The target is a PaaI family thioesterase from the Terrabacteria group. The site is a hydrophobic patch near its N-terminus, edged by acidic side chains, and the binder is a helical miniprotein of 65 residues.

Target sequence: MTATTDISGLDVLRAVSEGVVEMPPAAVLLGWKALDLQPGRARVQYTARPDFCNPHGAIQGGFLAAMLDDAMGPALFTTLPADQFAPTIEMKVNFVRPARPGPIIAEGTLVHKTSSIAFLEGKLTTIDGDLIATATATARIFDPGASANGHSR

Starting binder: MPLSEFQQSRRLFIAALRIRRRAKKSGDKEAAEAAKKIIRRIERRLAKHSKNPKRVKEIFKRLLN

Predicted starting complex, target first:
Amino acid sequence: MTATTDISGLDVLRAVSEGVVEMPPAAVLLGWKALDLQPGRARVQYTARPDFCNPHGAIQGGFLAAMLDDAMGPALFTTLPADQFAPTIEMKVNFVRPARPGPIIAEGTLVHKTSSIAFLEGKLTTIDGDLIATATATARIFDPGASANGHSR
Amino acid sequence: MPLSEFQQSRRLFIAALRIRRRAKKSGDKEAAEAAKKIIRRIERRLAKHSKNPKRVKEIFKRLLN
Repeated sequence: MTATTDISGLDVLRAVSEGVVEMPPAAVLLGWKALDLQPGRARVQYTARPDFCNPHGAIQGGFLAAMLDDAMGPALFTTLPADQFAPTIEMKVNFVRPARPGPIIAEGTLVHKTSSIAFLEGKLTTIDGDLIATATATARIFDPGASANGHSR
Repeated sequence: MPLSEFQQSRRLFIAALRIRRRAKKSGDKEAAEAAKKIIRRIERRLAKHSKNPKRVKEIFKRLLN
């Protein structure tokens, strides 16, 4: 089998999951583990650490938002060339149910993209499928070869 | 800032794929052999720093088929 004519973000993410490309530091912190990577979709398991908790023992919303952003980014990246830069511009999160330390399942979905903008959705669930949070996001897609502020996901 | 292990390994992996693609497009046997040597060198660098060197070898074996 020949390689594709384009090296895609999906190729890179699968290589990360397989240990060929080293895991990004933020993904290490969040306990990233790919469950399913497809063009326009990512299902990921995170491991929420006890030191992510607020004083009441629930995971701080900011860490849940980071998991959502980290899952939605790959959903877009799987459809882009491996070196294209597409940072998140805006994200809105609804926190539905408190989360506790342990595994959290994230699903990111590319809803639509143009040449310059992408619309994304995400959700977090417990292992048992109980909804923790939902999100929408907008990402900017920069032209190939352009880089506004360094690395993309 | 120092390049992360992710950034370094990503660059090497992408480079290997690009070299293979160019060699295949050329159809030149000498270019294909030169590309194999370069890709093997990249594989060794990736495996040296990988937490899973056996997997690196498996992926690169498929890449060179």

The binder's first helix lies across target I7, V12, A15, V20 and V21, while its third reaches E18 and V20. All structures and binding effects here are computed, not measured. Each mutant is compared with the baseline, the best design so far.

## Mutant 1: F13V, E33R, R55A

Binder F13 rests against target A15, V20 and V21, binder R55 forms a salt bridge with target E18, and binder E33 has no regular partner. When these replacements are modeled, the complex is destabilized. No reliable pose emerges, though a smaller hydrophobic side chain and a lost charge pair could both contribute.

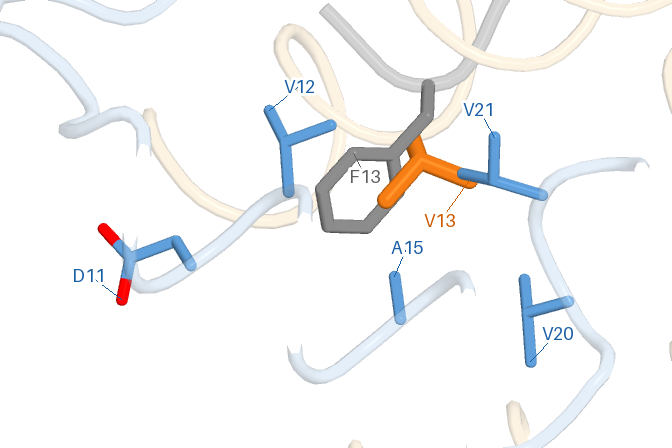
F13V, with the old side chain gray, the new one orange, and target residues including A15, V20 and V21 blue. Only one of the repeated predictions is pictured each time, with dashes for its possible hydrogen bonds; the discussion ignores those that don't recur across predictions.

## Mutant 2: R21E, K24L

On the first helix, R21 hydrogen-bonds to the target's T5 backbone and pairs with its D6, while K24 makes no lasting contact. With these replacements, the target is predicted to find the binder a far looser partner. The pose is uncertain, but glutamate near target D6 would plausibly turn attraction into repulsion.

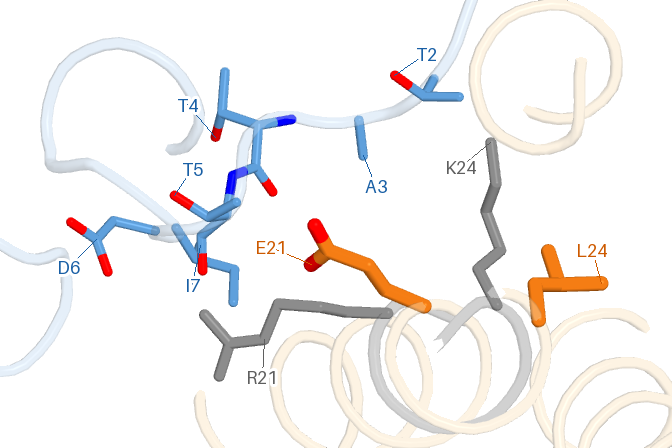
R21E and K24L overlaid on the baseline pose, near target T5 and D6.

## Mutant 3: I14V, K51S

Binder I14 sits against target V12 and A82, and loop residue K51 grazes target E22. Predicted affinity goes down sharply. There is no dependable pose, and the old contacts do not explain so large a loss.

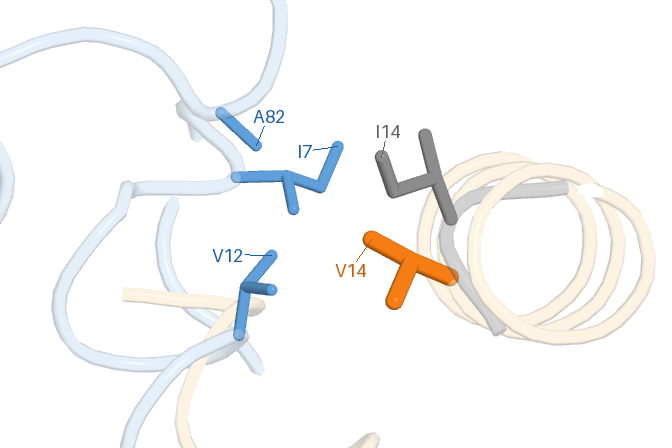
I14V overlaid on the baseline pose, near target I7, V12 and A82.

## Mutant 4: R10A, F13E

Binder R10 touches target V12 and hydrogen-bonds to the A82 backbone, while binder F13 covers the hydrophobic patch. The modeled complex is strongly destabilized. Its geometry is unresolved, but burying glutamate among nonpolar residues is probably costly, and alanine cannot supply arginine's hydrogen bond.

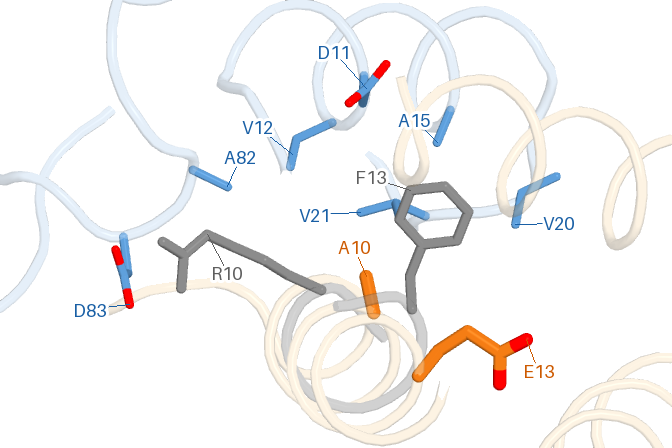
F13E and R10A overlaid on the baseline pose, near target V12, V20 and A82.

## Mutant 5: S9R, F13Y, R21P

Binder S9 hydrogen-bonds to the target's E22 backbone, F13 meets the patch, and R21 holds target T5 and D6. The target is expected to find this mutant a much looser partner. It cannot be placed reliably. Arginine may crowd serine's spot, and proline probably disrupts the first helix.

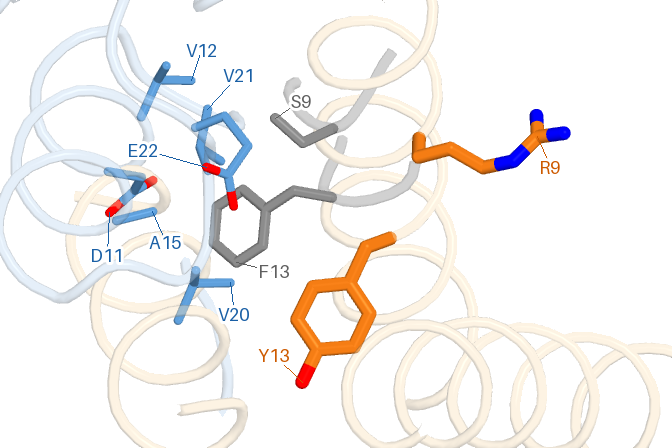
F13Y and S9R overlaid on the baseline pose, near target V20, V21 and E22.

## Mutant 6: R10A, R20H, R41E

Of these binder arginines, R10 contacts target V12 and A82, R20 brushes target A3, and R41, on the second helix, has no regular partner. Predicted affinity falls steeply. With no clear pose, the suspects are R10's missing contacts and reduced positive charge facing an acidic site.

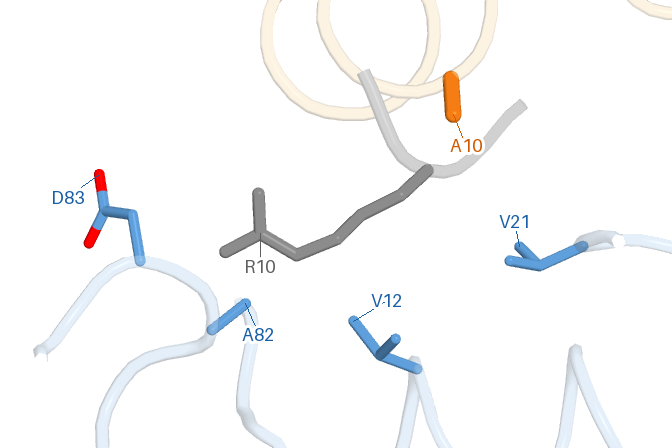
R10A overlaid on the baseline pose, near target V12, A82 and D83.

## Mutant 7: F6R, R20L, R21N

Binder F6 lies along target V21 through P24, while binder R20 skims A3 and R21 engages T5 and D6. In the model, the complex is greatly destabilized. No convincing pose remains, perhaps because both ends of the helix lose their grip. The starting design is still the baseline.

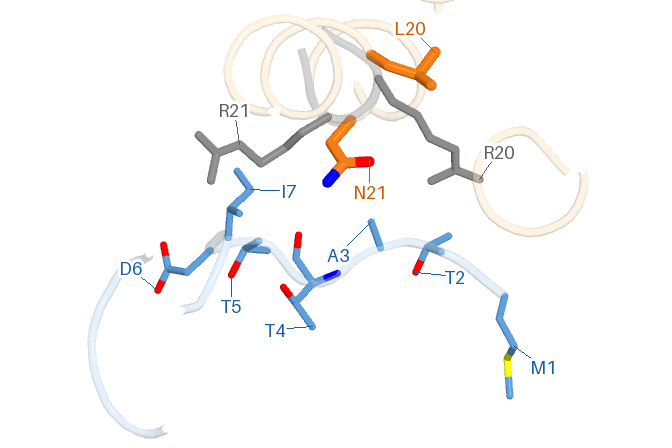
R21N and R20L overlaid on the baseline pose, near target A3, T5 and D6.

## Mutant 8: I14V, K25A

Binder I14, against target V12 and A82, is shortened again, now alongside K25, which lacks a stable contact. The target is predicted to find this a tighter partner, and both replacements enter the baseline. V14 meets target I7, while A25 stays free. Valine evidently can fit here despite mutant 3, though neither replacement can claim the gain alone.

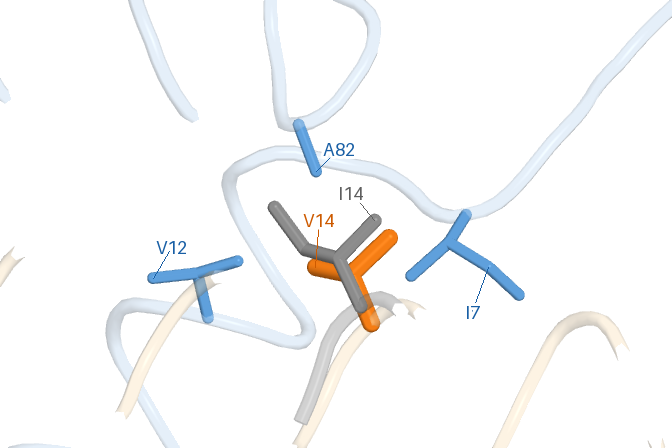
I14V beside target I7, V12 and A82.

## Mutant 9: F6Y, R10S, R55A

In this baseline, binder F6 touches target V12, V16, V21, E22 and P24. Binder R10 leans on target V12, and R55 pairs with target E18. Predicted affinity goes down. Y6 keeps all those neighbors except V12, but S10 and A55 hardly reach the target, suggesting that shortening the arginines is costly.

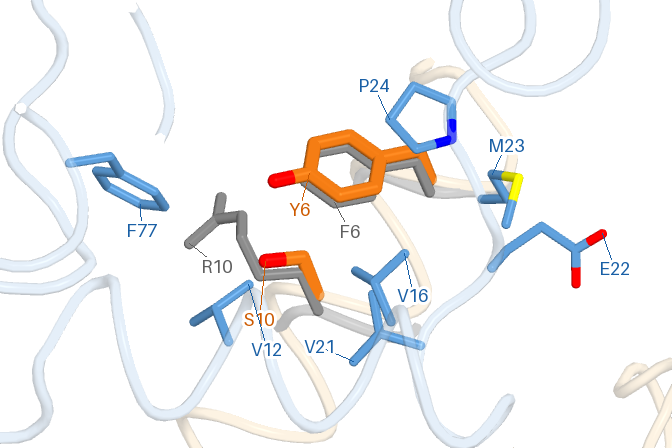
F6Y and R10S beside target V12, V16, V21 and P24.

## Mutant 10: F6Y, F13V, I59K

Binder F6 and F13 cover the patch, while I59, on the third helix, touches target E18 and V20. When these replacements are modeled, the complex is stabilized, and all three carry forward.

K59 forms a salt bridge with target E18, which may outweigh Y6 losing target V12 and V16 and V13 losing A15. Other contacts shift too: binder R21 gains a bridge to target D11, while binder R18 loses its bridge to D83.

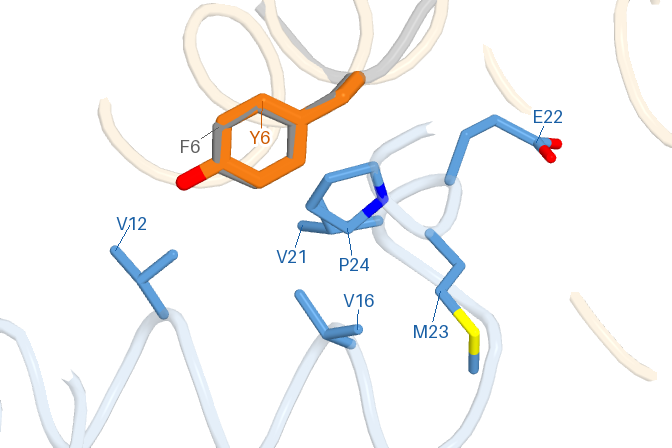
F6Y beside target V21, E22 and P24.

## Mutant 11: R18I, R22T

Binder R18 rests on target I7, and binder R22 on target T5. With these replacements built in, the target is expected to find a far looser partner. The pose is unresolved. Removing positive charge near target D6 and D83 may hurt, as may putting beta-branched residues in a helix.

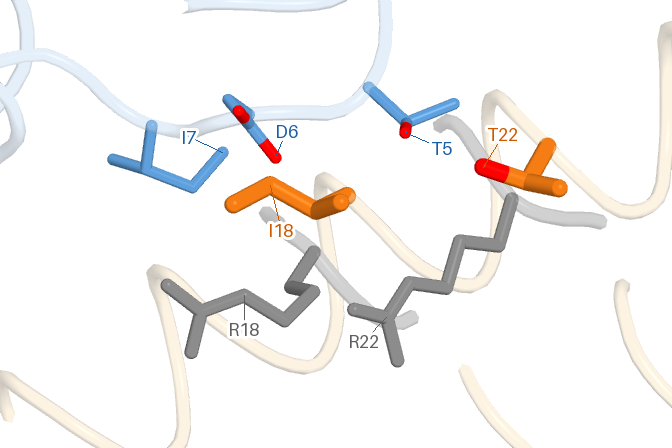
R18I and R22T overlaid on the baseline pose, near target T5, D6 and I7.

## Mutant 12: R10K, S50V, K51S

Binder R10 contacts target V12 and the A82 backbone, while loop residues S50 and K51 currently have no firm partners. Predicted affinity drops sharply. No trustworthy pose explains why, though valine might distort the loop.

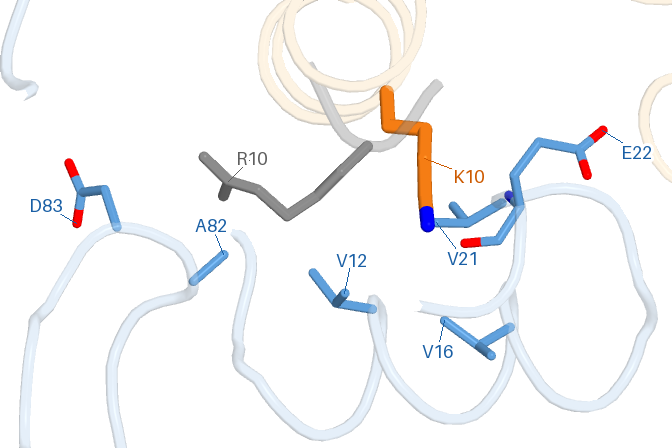
R10K overlaid on the baseline pose, near target V12 and A82.

## Mutant 13: E5K, V13F, D28T

Binder E5 sits against the like-charged target E22, V13 touches target V20 and V21, and loop residue D28 makes no lasting contact. The modeled complex is stabilized, making this the baseline.

K5 still touches target E22, and F13 regains target A15. Binder Y6 also picks up target V12 and V16, although the bridge to target D11 disappears. Less repulsion and fuller packing are both plausible causes.

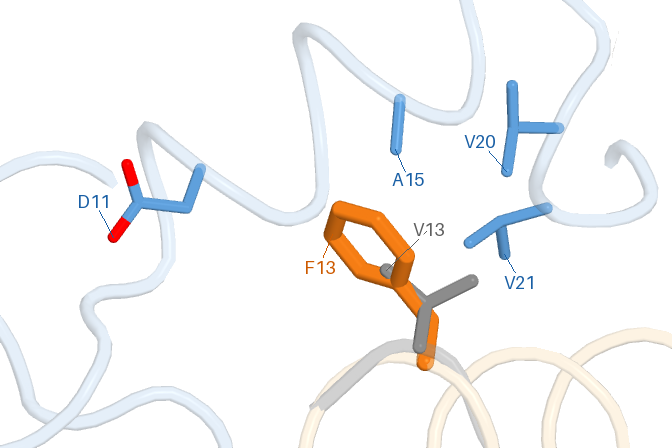
V13F beside target A15, V20 and V21.

## Mutant 14: S9H, F13Y

Binder S9 nestles against target V21 and E22, and binder F13 against A15, V20 and V21. The target is predicted to find this mutant a looser partner. Both new residues keep those contacts, but target E22 loses its packing with binder Y6 and its hydrogen bonds to binder S50 and K51. The added bulk may displace these neighbors.

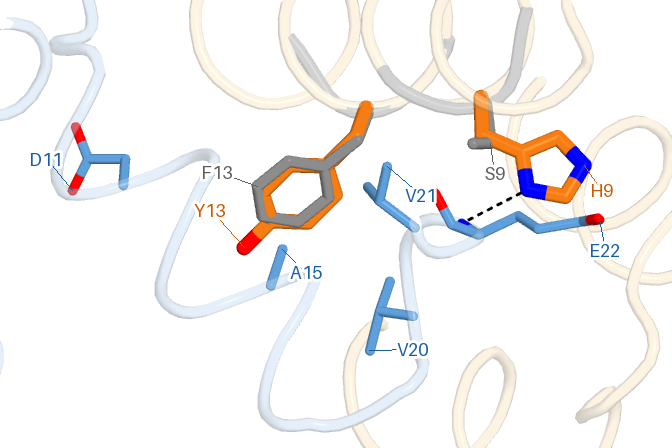
F13Y and S9H beside target A15, V20, V21 and E22.

## Mutant 15: R10K, K51S

Binder R10 touches target V12, and binder K51 lies against target E22, hydrogen-bonding through its own backbone. Predicted affinity goes up, and both replacements are kept.

K10 retains V12 and bonds to the target's A82 backbone, while S51 adds a side-chain hydrogen bond to E22. Either could help. This casts suspicion on S50V in mutant 12, although that baseline was different.

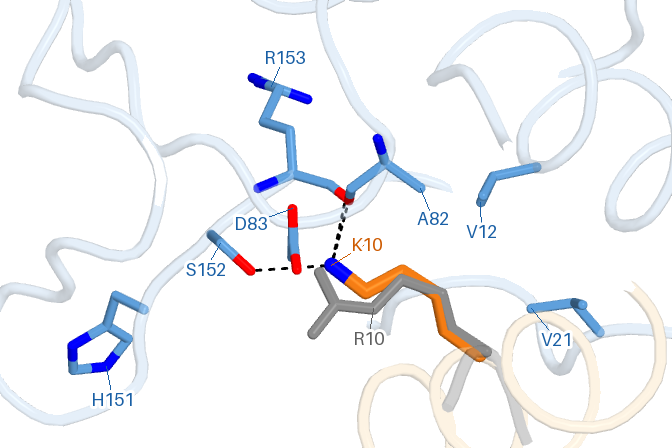
R10K beside target V12, A82 and D83.

## Mutant 16: Y6Q, R18Q, R21K

Binder Y6 covers the patch, R18 bridges to target D6 and D83, and R21 bonds to the target's D6 backbone. When these replacements are modeled, the complex is severely destabilized, so the baseline stands. No reliable pose emerges, but lost aromatic packing and salt bridges are likely contributors.

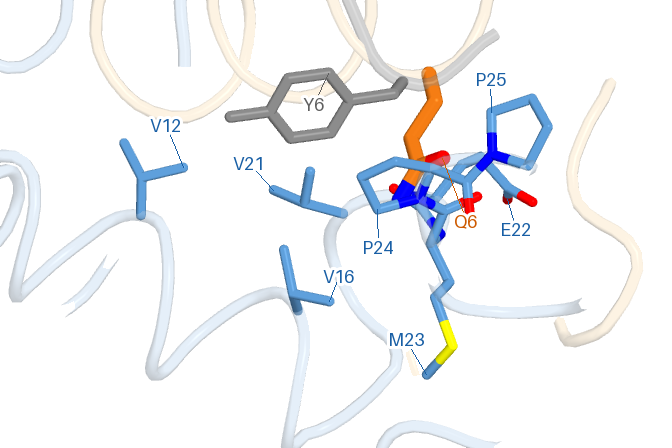
Y6Q overlaid on the baseline pose, near target V12, V16, V21 and P24.

## What the target wants

The best design is mutant 15, predicted to bind far better than the start. It carries E5K, F6Y, R10K, I14V, K25A, D28T, K51S and I59K.

Final binder: MPLSKYQQSKRLFVAALRIRRRAKASGTKEAAEAAKKIIRRIERRLAKHSSNPKRVKEKFKRLLN

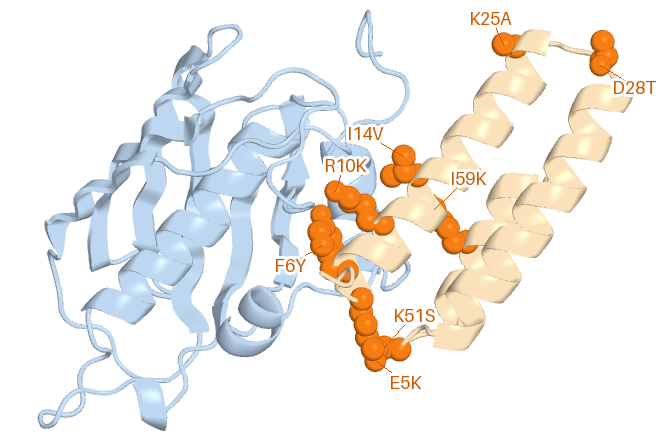
The final complex, with the target pale blue, the binder pale orange and side chains that differ from the start as orange spheres.

The predictions favor a hydrophobic face on the binder's first helix: an aromatic ring at position 6 over target V12, V16, V21 and P24, phenylalanine at 13 over A15, V20 and V21, and aliphatic residues at 14 and 17 against I7. Valine at 13 is tolerated in one combination. From the third helix, binder V56 also covers target V20.

Around that core, they favor positive side chains: lysine at 5 beside target E22, lysine or arginine at 10 for the A82 backbone, arginines at 18 and 21 near D6, and R55 and K59 toward E18. Small serines at binder positions 9, 50 and 51 suit hydrogen bonding to target E22.

Because every replacement comes with others, these preferences are inferences. With that caveat, the predictions argue against acidic residues facing the patch or its acidic rim, swapping the aromatic rings for flexible polar side chains, truncating positions 10 or 55, adding bulk at 9, and putting proline in the first helix.